# Changing an antibody Fv against UPF0235 protein E6I44_11725

The starting design is an antibody Fv modelled against UPF0235 protein E6I44_11725 from a Chloroflexota bacterium. All structures and binding effects here are computed rather than measured, and may be mistaken.

Target sequence: MLALRRDGERVTFTIRVTSRAAANSVGGERDGALLVRVSAPPVEGKANRAVIVLLAEALGLPKSAVRVERGTTARTKRVSVPRDAEAALQRLTK

Starting design: VH: EVQLVQSGGDLVQPGGSLRLSCAVSGFTSRDHTGTWVRQAPGRGLEWVSLIYFGGGTHYADSVKGRFTISRDNSKNTLYLQMNSLRVEDTAVYYCARKYYFIFGGDSFDYWGQGTLVTVSS VL: DIQMTQSPSALSASVGDRVTITCQASQDIQGDLNWYQQKPGKAPKLLIYDASLRATGVPSRFSGGGSGTDFTFTISSLQPEDIATYYCHQDWVFPWTFGQGTKVELK

Predicted starting complex, target first:
């Protein structure tokens, strides 16, 4: 299952990013991390931007509510969202 | 060749209801973030509502509780149910959709032709 | 709500002129600023997204820049078909908001 840390009004979780994918997608879980595929190249900024947009759309959030906390250049990233989005986040792991 | 074809605009009285439709033609698509934007005669653009491909919805304060955005993915159609209509809801209503998941941003590539809604006694 | 203020409200220019429109956000919106073109009786058309990126098929004479609160939109060499109203739009926070528009006319 997805490993979550609850910290006040936010939840933090790990994503595993595949760059240069054929299409953007989010869903499924491996080793406690949410799987995210983006077509953007693994260039700093572009991959993170694509991740933020995709997660916001998938979770029904404004982009300002999705934060990349760590791993801005790494394939494994720590992300936080408002705690109210936890149920929607758990549904993405399936 | 991709077109968003709108329907459902009409003249209605205050307090009335109307459902706008926006269908994609000319290309098969799965899930798209969709939005409604309106323009009162002689005025600028005003965002009305959004539905994300994941199903989350958002509304402008002026329409919350009266308008409902929805979609039917099997028909590739976006809807706006408008209840308790007011004179100030008079506008051309545009639908727009984000067609490709490979673009960054929330910007909308494809727009319908617009449909006039007139609310008048 | 974030207010988007465009300058100027209207302008006249000749074919070949460089046209610049500014857009100011009342709060920091990062780079989440889009530019739309609208001709009379037509739907808006996306030109620039994320402040500086051209949408598919948009000619290179159109460009955008800026971040935070101050943004610019430029037509490097105005063509007759560029006569339209231009709107900036922020999609950082809800409600999404547009600028009031800038009408570009041929001199």
């Amino acid at each position: 299952m997805l490993a979550l840390r609850r910290d006040g009004e936010r939840v933090t979780f790990t994503i595993r990013v595949t760059s240069r994918a054929a299409a953007n997608s989010v869903g499924g879980e491996r080793d406690g991390a949410l799987l995210v595929r983006v077509s953007a190249p693994p260039v700093e900024g572009k991959a993170n931007r694509a991740v933020i947009v995709l997660l916001a759309e998938a979770l029904g959030l404004p982009k300002s509510a999705v934060r990349v906390e760590r791993g801005t250049t790494a394939r494994t990233k720590r992300v936080s969202v408002p705690r109210d989005a936890e149920a929607a986040l758990q549904r993405l792991t399936k | 060749e991709v077109q968003l074809v709108q329907s459902g605009g009409d003249l209605v009285q205050p307090g009335g209801s109307l459902r706008l439709s926006c269908a994609v033609s000319g290309f098969t698509s799965r899930d798209h973030t969709g939005t409604w934007v309106r323009q009162a005669p002689g005025r600028g653009l005003e965002w009305v509502s959004l539905i994300y491909f994941g199903g989350g919805t958002h509304y402008a304060d002026s329409v919350k509780g009266r308008f409902t955005i929805s979609r039917d993915n099997s028909k590739n159609t976006l809807y706006l149910q408008m209840n308790s209509l007011r004179v100030e809801d008079t506008a051309v209503y545009y639908c727009a959709r984000k067609y490709y998941f490979i673009f960054g941003g929330d910007s909308f590539d494809y727009w319908g032709q617009g449909t006039l809604v007139t609310v008048s006694s | 709500d974030i207010q988007m203020t465009q300058s100027p409200s209207a302008l006249s220019a000749s074919v070949g002129d460089r046209v610049t429109i500014t857009c100011q956000a009342s709060q920091d919106i990062q780079g989440d600023l889009n530019w739309y073109q609208q001709k009379p009786g037509k739907a808006p058309k996306l030109l620039i997204y994320d402040a500086s990126l051209r949408a598919t098929g948009v000619p290179s004479r159109f460009s955008g820049g800026g971040s935070g609160t101050d943004f610019t939109f430029t037509i490097s060499s105005l063509q007759p078909e560029d006569i339209a109203t231009y709107y900036c739009h922020q999609d950082w926070v809800f409600p999404w908001t547009f600028g009031q528009g800038t009408k570009v006319e041929l001199k």

Binder residues carry HC (heavy chain) or LC (light chain), numbered sequentially along each chain. Residues without either label belong to the target.

The heavy chain's CDR-H2 lies along the end of a target helix and the loop after it. HC Y52 rests against E57, G60 and L61, HC F53 meets E57, and HC H58 hydrogen-bonds to the G60 backbone. From CDR-H3, HC K98 forms a salt bridge with E57, and HC F101 touches N24.

The light chain faces positive charge. LC D32 pairs with R49 and K63, LC D50 with R49, and LC D91 with K63. LC W92 covers K63 and S64, while LC F94 sits against P62.

Each variant is compared with the working design, the best one up to that point.

## LC D32K and LC W92D

What happens when LC D32K in CDR-L1 is combined with LC W92D in CDR-L3?

Prediction: Affinity decreases, and the starting design stays. The variant has no reliable modelled placement. Lysine puts a positive charge where aspartate paired with R49 and K63, which plausibly causes repulsion, and the tryptophan ring over K63 and S64 is also gone. This variant cannot separate the two effects.

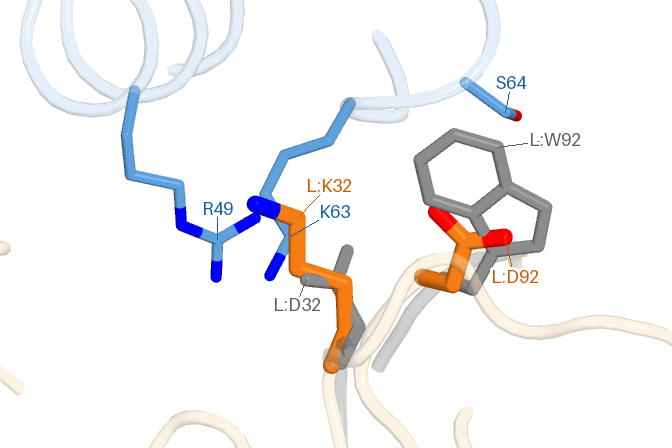
LC D32K and LC W92D near target R49, K63 and S64, with old side chains gray, new ones orange and target residues blue. These views use one predicted model apiece and draw its polar contacts as dashes; only those that persist from model to model count as bonds in the text.

## LC V93E and LC F94I

How does CDR-L3 respond to LC V93E together with LC F94I?

Prediction: The pair lowers predicted affinity and is set aside. Valine only grazed S64, while phenylalanine lay against P62. Aromatic rings stack well on proline, and branched isoleucine may fit less well. However, the binding arrangement is uncertain, and the added glutamate could also be responsible.

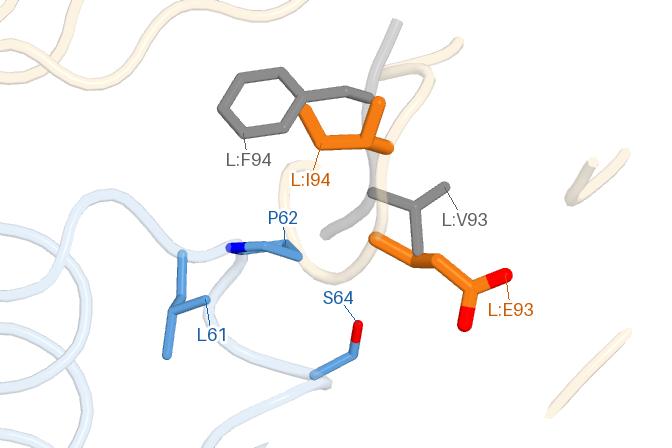
LC V93E and LC F94I beside target L61, P62 and S64.

## LC W92D

What does LC W92D do on its own?

Prediction: Affinity again decreases, so the change is dropped. Tryptophan lay across K63 and S64, and its backbone hydrogen-bonded to S64. With aspartate, no dependable pose emerges. An acid might seem suited to a nearby lysine, but this position apparently needs a broad ring more than another charge.

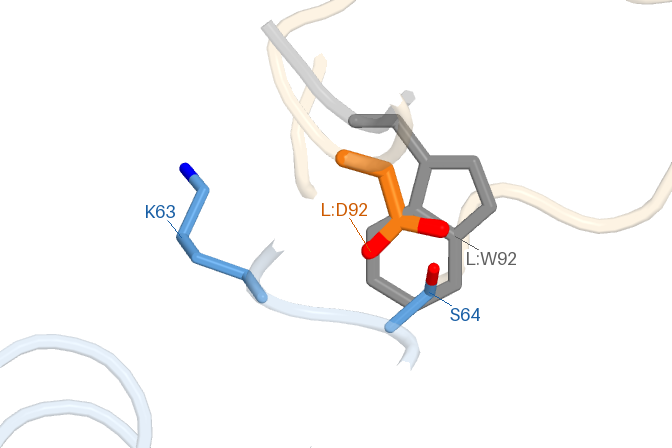
LC W92D with target K63 and S64.

## HC Y52A

What follows from HC Y52A, which trims a CDR-H2 tyrosine to a methyl group?

Prediction: A decrease in affinity leaves the working design as it is. Tyrosine touched E57, G60 and L61 and hydrogen-bonded to the L61 backbone. Alanine can supply neither that surface nor a side-chain hydrogen bond, which may be why the complex no longer settles into a clear arrangement.

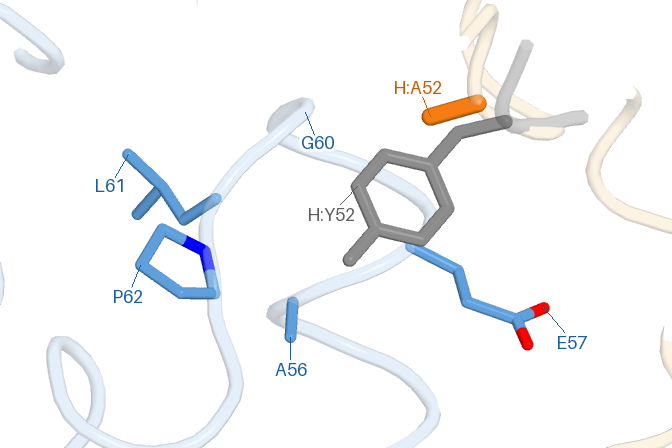
HC Y52A beside target A56, E57, G60, L61 and P62.

## HC K98S and LC D91N

What is the effect of neutralizing a charge in each third CDR, with HC K98S and LC D91N?

Prediction: Affinity decreases, and neither change is kept. HC K98 paired with E57, and LC D91 with K63. Serine and asparagine can hydrogen-bond but cannot form salt bridges. The variant's placement is uncertain, and either loss, or both, could account for the result.

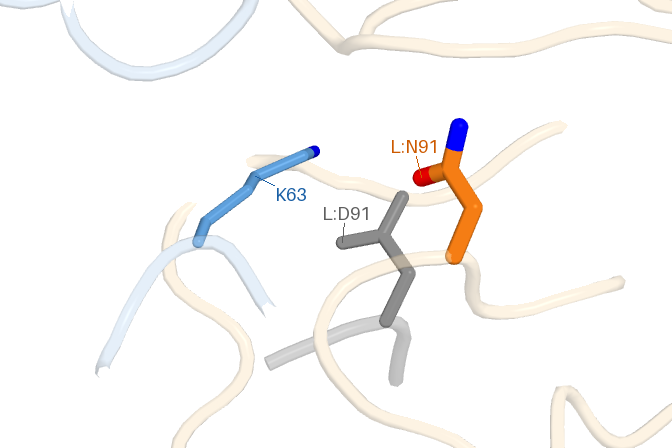
LC D91N next to target K63.

## LC V93D

How does the design fare with LC V93D in CDR-L3?

Prediction: Affinity increases greatly, and this becomes the working design. Where valine scarcely reached S64, aspartate sits against it and forms a hydrogen bond, although the LC W92 backbone loses one to that serine. A short carboxylate is a natural partner for a serine hydroxyl, which probably explains the gain. The earlier glutamate came with LC F94I, so it does not establish that length matters.

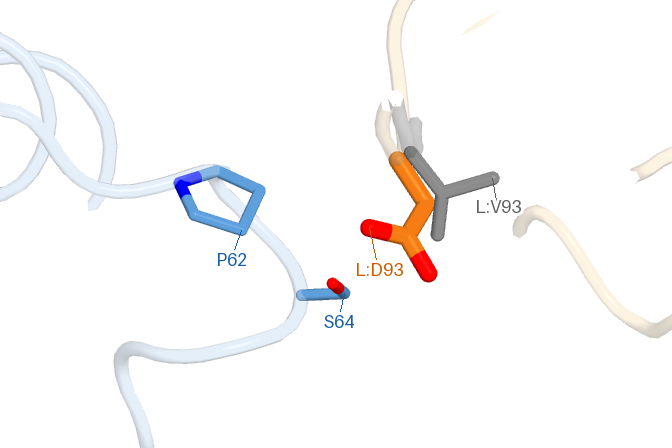
LC V93D near target P62 and S64.

## HC D106E

Does lengthening an acid in CDR-H3, with HC D106E, make a difference?

Prediction: Affinity is about the same, so aspartate stays. Neither residue makes a lasting contact with the target. The change preserves the charge and appears to give the extra reach nothing to engage.

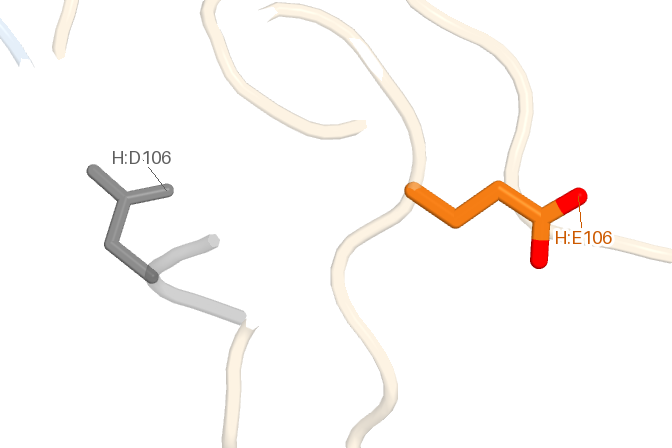
HC D106E, with no target residue close enough to be drawn.

## HC I102L

What comes of exchanging one CDR-H3 hydrophobe for its isomer, with HC I102L?

Prediction: There is little change in affinity, and isoleucine is retained. It had no persistent target contact, whereas the leucine's backbone hydrogen-bonds to S39. That bond brings no evident advantage, so an added contact need not mean a better design.

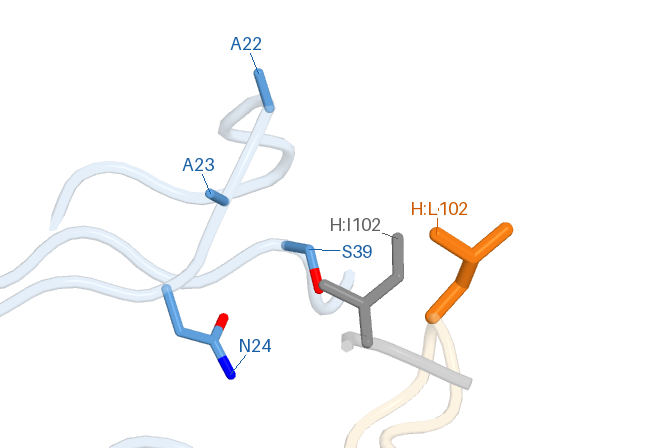
HC I102L near target A22, A23, N24 and S39.

## HC K98H and LC F94Y

What happens with HC K98H in CDR-H3 and LC F94Y in CDR-L3?

Prediction: Affinity decreases sharply, and the pair is discarded. Histidine is shorter than lysine and mostly neutral, making it a poor substitute in the salt bridge with E57. Tyrosine adds a hydroxyl to the ring that lay against P62, and may crowd it. With no trustworthy pose, neither explanation can be singled out.

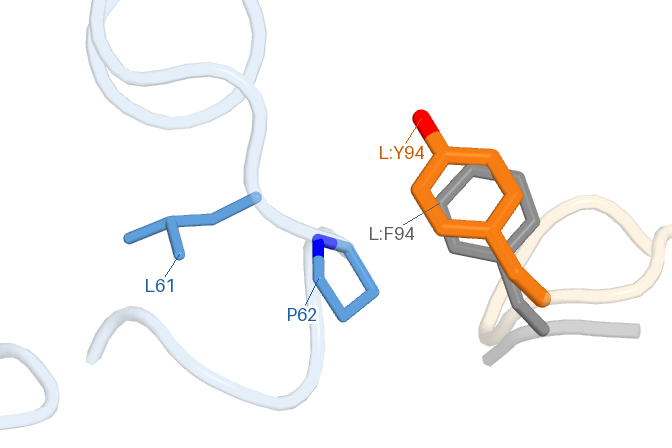
LC F94Y beside target L61 and P62.

## HC Y52H

How does a smaller ring in CDR-H2, from HC Y52H, compare?

Prediction: Affinity holds roughly level, and tyrosine stays. Histidine still touches E57 and G60, but gives up the L61 contacts and hydrogen-bonds to E57. HC T33 also gains a hydrogen bond to E57, while HC K98 loses its salt bridge. Unlike alanine, a polar ring seems able to fill this place and compensate for the losses.

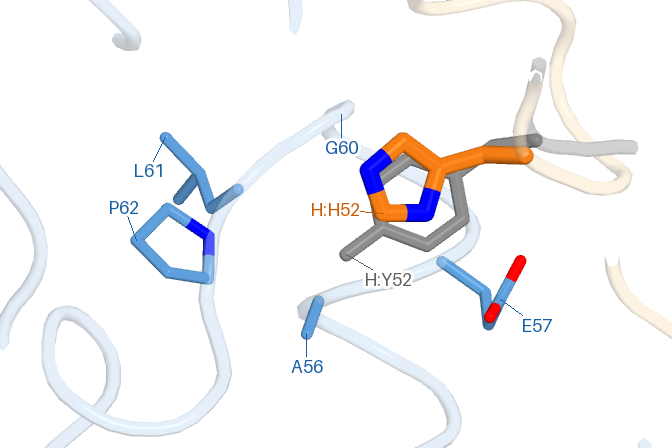
HC Y52H with target A56, E57, G60, L61 and P62.

## HC D31Y

What does HC D31Y, an aromatic in place of an acid in CDR-H1, do?

Prediction: It brings a large increase in affinity and joins LC V93D in the working design. Aspartate had no stable contact, but tyrosine nestles against N24, S25 and L54. Nearby, HC T33 gains a hydrogen bond to E57, HC Y100 meets V53, and the HC F101 backbone bonds to N24.

The salt bridges from HC K98 to E57 and from LC D32 to R49 disappear. The ring's reach over unused surface, with the accompanying adjustments, appears to outweigh them.

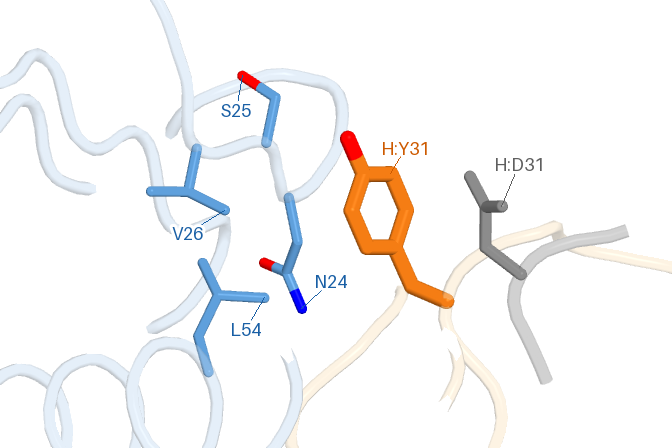
HC D31Y against target N24, S25, V26 and L54.

## HC I102V

What results from shortening a CDR-H3 side chain with HC I102V?

Prediction: Affinity is essentially unchanged, and valine is not adopted. Both residues only brush N24 and S39, suggesting that this side chain contributes little. The salt bridge between LC D32 and R49 returns without a noticeable benefit.

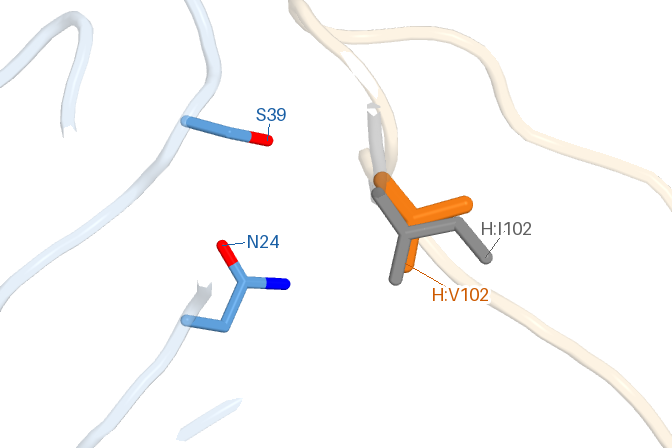
HC I102V near target N24 and S39.

## HC Y100L

How does HC Y100L, an aliphatic in place of a CDR-H3 aromatic, play out?

Prediction: Affinity decreases steeply, so tyrosine remains. Leucine keeps the backbone hydrogen bond to N24 and the contact with E57, but loses V53. HC F101 also loses its N24 bond and R49 contact, and HC Y52 loses touch with A56, although HC K98 pairs with E57 again. The ring probably both covers the helix and helps seat its neighbors.

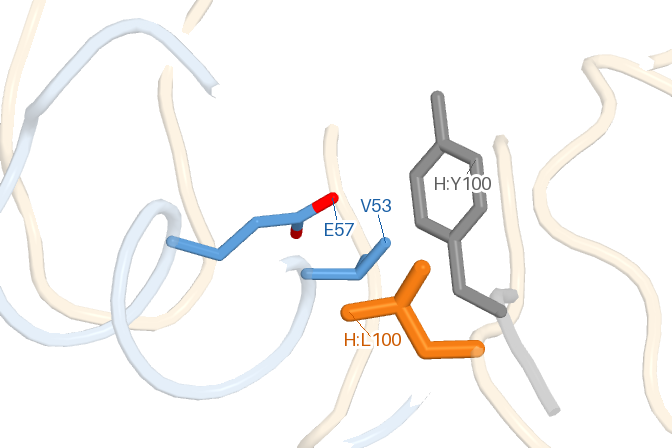
HC Y100L beside target V53 and E57.

## LC Q30R

What is the effect of adding a positive charge to CDR-L1 with LC Q30R?

Prediction: No appreciable shift in affinity appears, and glutamine stays. Neither side chain engages the target consistently. The position seems too far from the target's basic residues for the charge to matter.

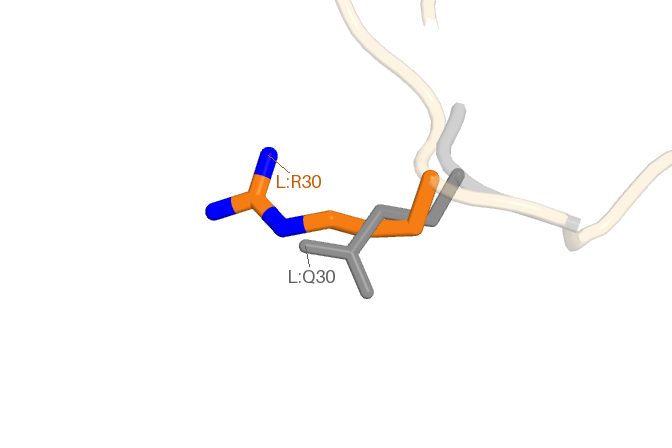
LC Q30R, with no target residue near enough to show.

## HC F101E

What happens when HC F101E places an acid in CDR-H3?

Prediction: The decrease in affinity is large, and phenylalanine is kept. In the working design its ring lies against K46, R49, A50 and V53, while its backbone bonds to N24 and S39. Glutamate retains only the S39 bond and forms no salt bridge with K46 or R49.

Elsewhere, HC T33 loses its E57 bond, while HC Y31 gains one to the N24 backbone and LC D32 regains R49. Despite its charged residues, this helix face apparently calls for a nonpolar partner.

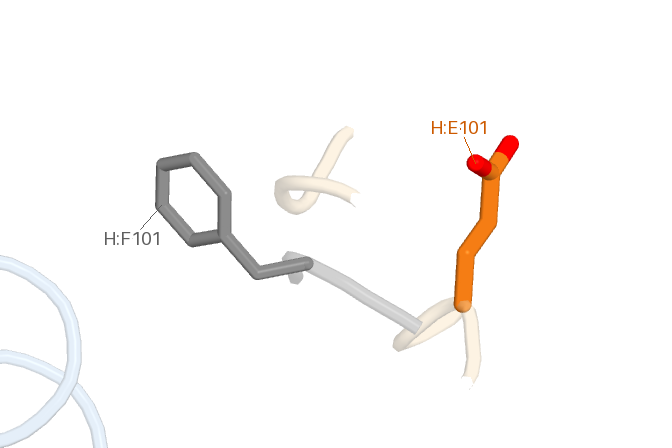
HC F101E, shown without target residues because none is close enough.

## HC G54S and LC W92Y

What do HC G54S in CDR-H2 and LC W92Y in CDR-L3 do together?

Prediction: Affinity increases, and both changes enter the working design. Glycine barely reached E57 and A58, whereas serine hydrogen-bonds to the E57 backbone and touches A58. A small hydroxyl suits the exposed backbone near a helix end.

Tyrosine keeps tryptophan's contact and backbone-to-backbone bond with S64. It no longer lies against K63, but its backbone bonds to that of K63 and makes a further bond to S64. Either change, or both, may supply the gain.

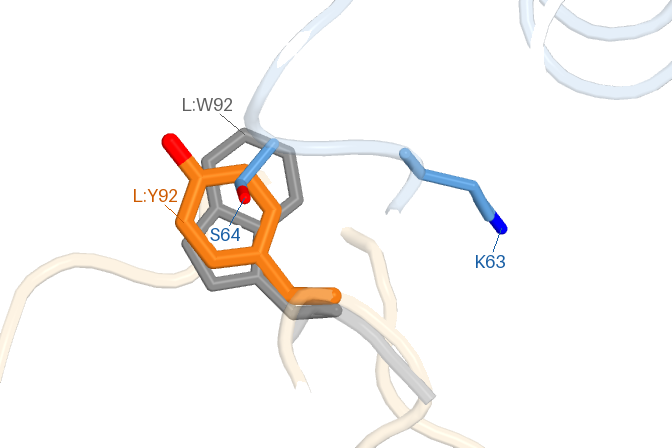
LC W92Y with target K63 and S64.

## LC L53N

What does the polar replacement LC L53N do in CDR-L2?

Prediction: Affinity stays much as it was, and leucine is retained. Leucine only skimmed K46 and R49, and asparagine makes no regular contact. LC Y92 loses a backbone hydrogen bond to S64, with little apparent cost.

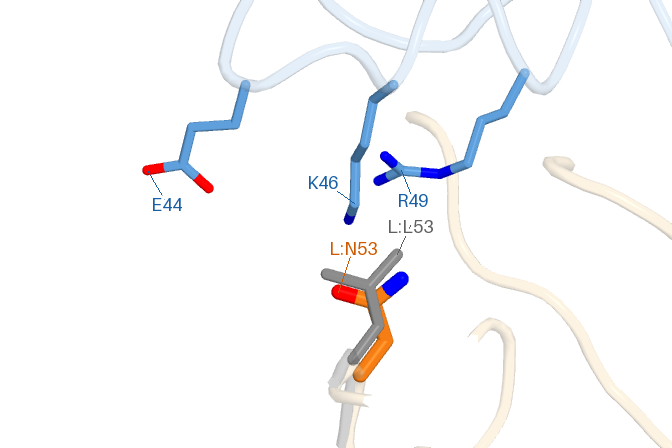
LC L53N near target E44, K46 and R49.

## The resulting design

The best design carries HC D31Y, HC G54S, LC W92Y and LC V93D. Its predicted affinity is far higher than at the start, and its interface is modelled with confidence.

Final design: VH: EVQLVQSGGDLVQPGGSLRLSCAVSGFTSRYHTGTWVRQAPGRGLEWVSLIYFSGGTHYADSVKGRFTISRDNSKNTLYLQMNSLRVEDTAVYYCARKYYFIFGGDSFDYWGQGTLVTVSS VL: DIQMTQSPSALSASVGDRVTITCQASQDIQGDLNWYQQKPGKAPKLLIYDASLRATGVPSRFSGGGSGTDFTFTISSLQPEDIATYYCHQDYDFPWTFGQGTKVELK

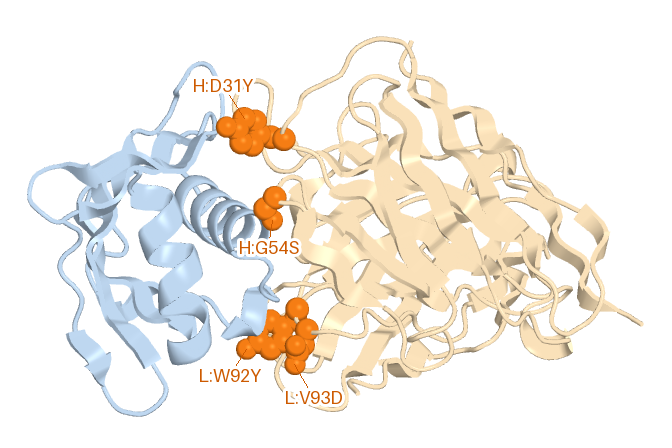
The whole final complex, with the target pale blue, the binder pale orange and side chains that differ from the start as orange spheres.

## What this target wants from a binder

The predictions favor aromatic rings along the target helix and the surface beside it. HC Y31 covers N24, S25 and L54, HC Y100 meets V53 and E57, and HC F101 lies on R49, A50 and V53. HC position 52 suits a ring with a polar group, either tyrosine or histidine. Small hydroxyls at HC T33 and HC S54 serve E57, though neither is tested alone.

On the light chain, the predictions favor a short acid at position 93 for S64 and an aromatic at position 92. The best design also keeps LC D32, LC D50 and LC D91 around R49 and K63, and LC F94 on P62. Support for LC D32, LC D91, LC F94 and HC K98 comes from paired changes, so their individual importance is uncertain.

The predictions argue against shrinking HC Y52 to alanine, replacing HC Y100 with leucine, or trading the rings at HC 101 and LC 92 for acids merely because a target lysine or arginine is close. The changes tried at HC 102, HC 106, LC 30 and LC 53 offer little either way.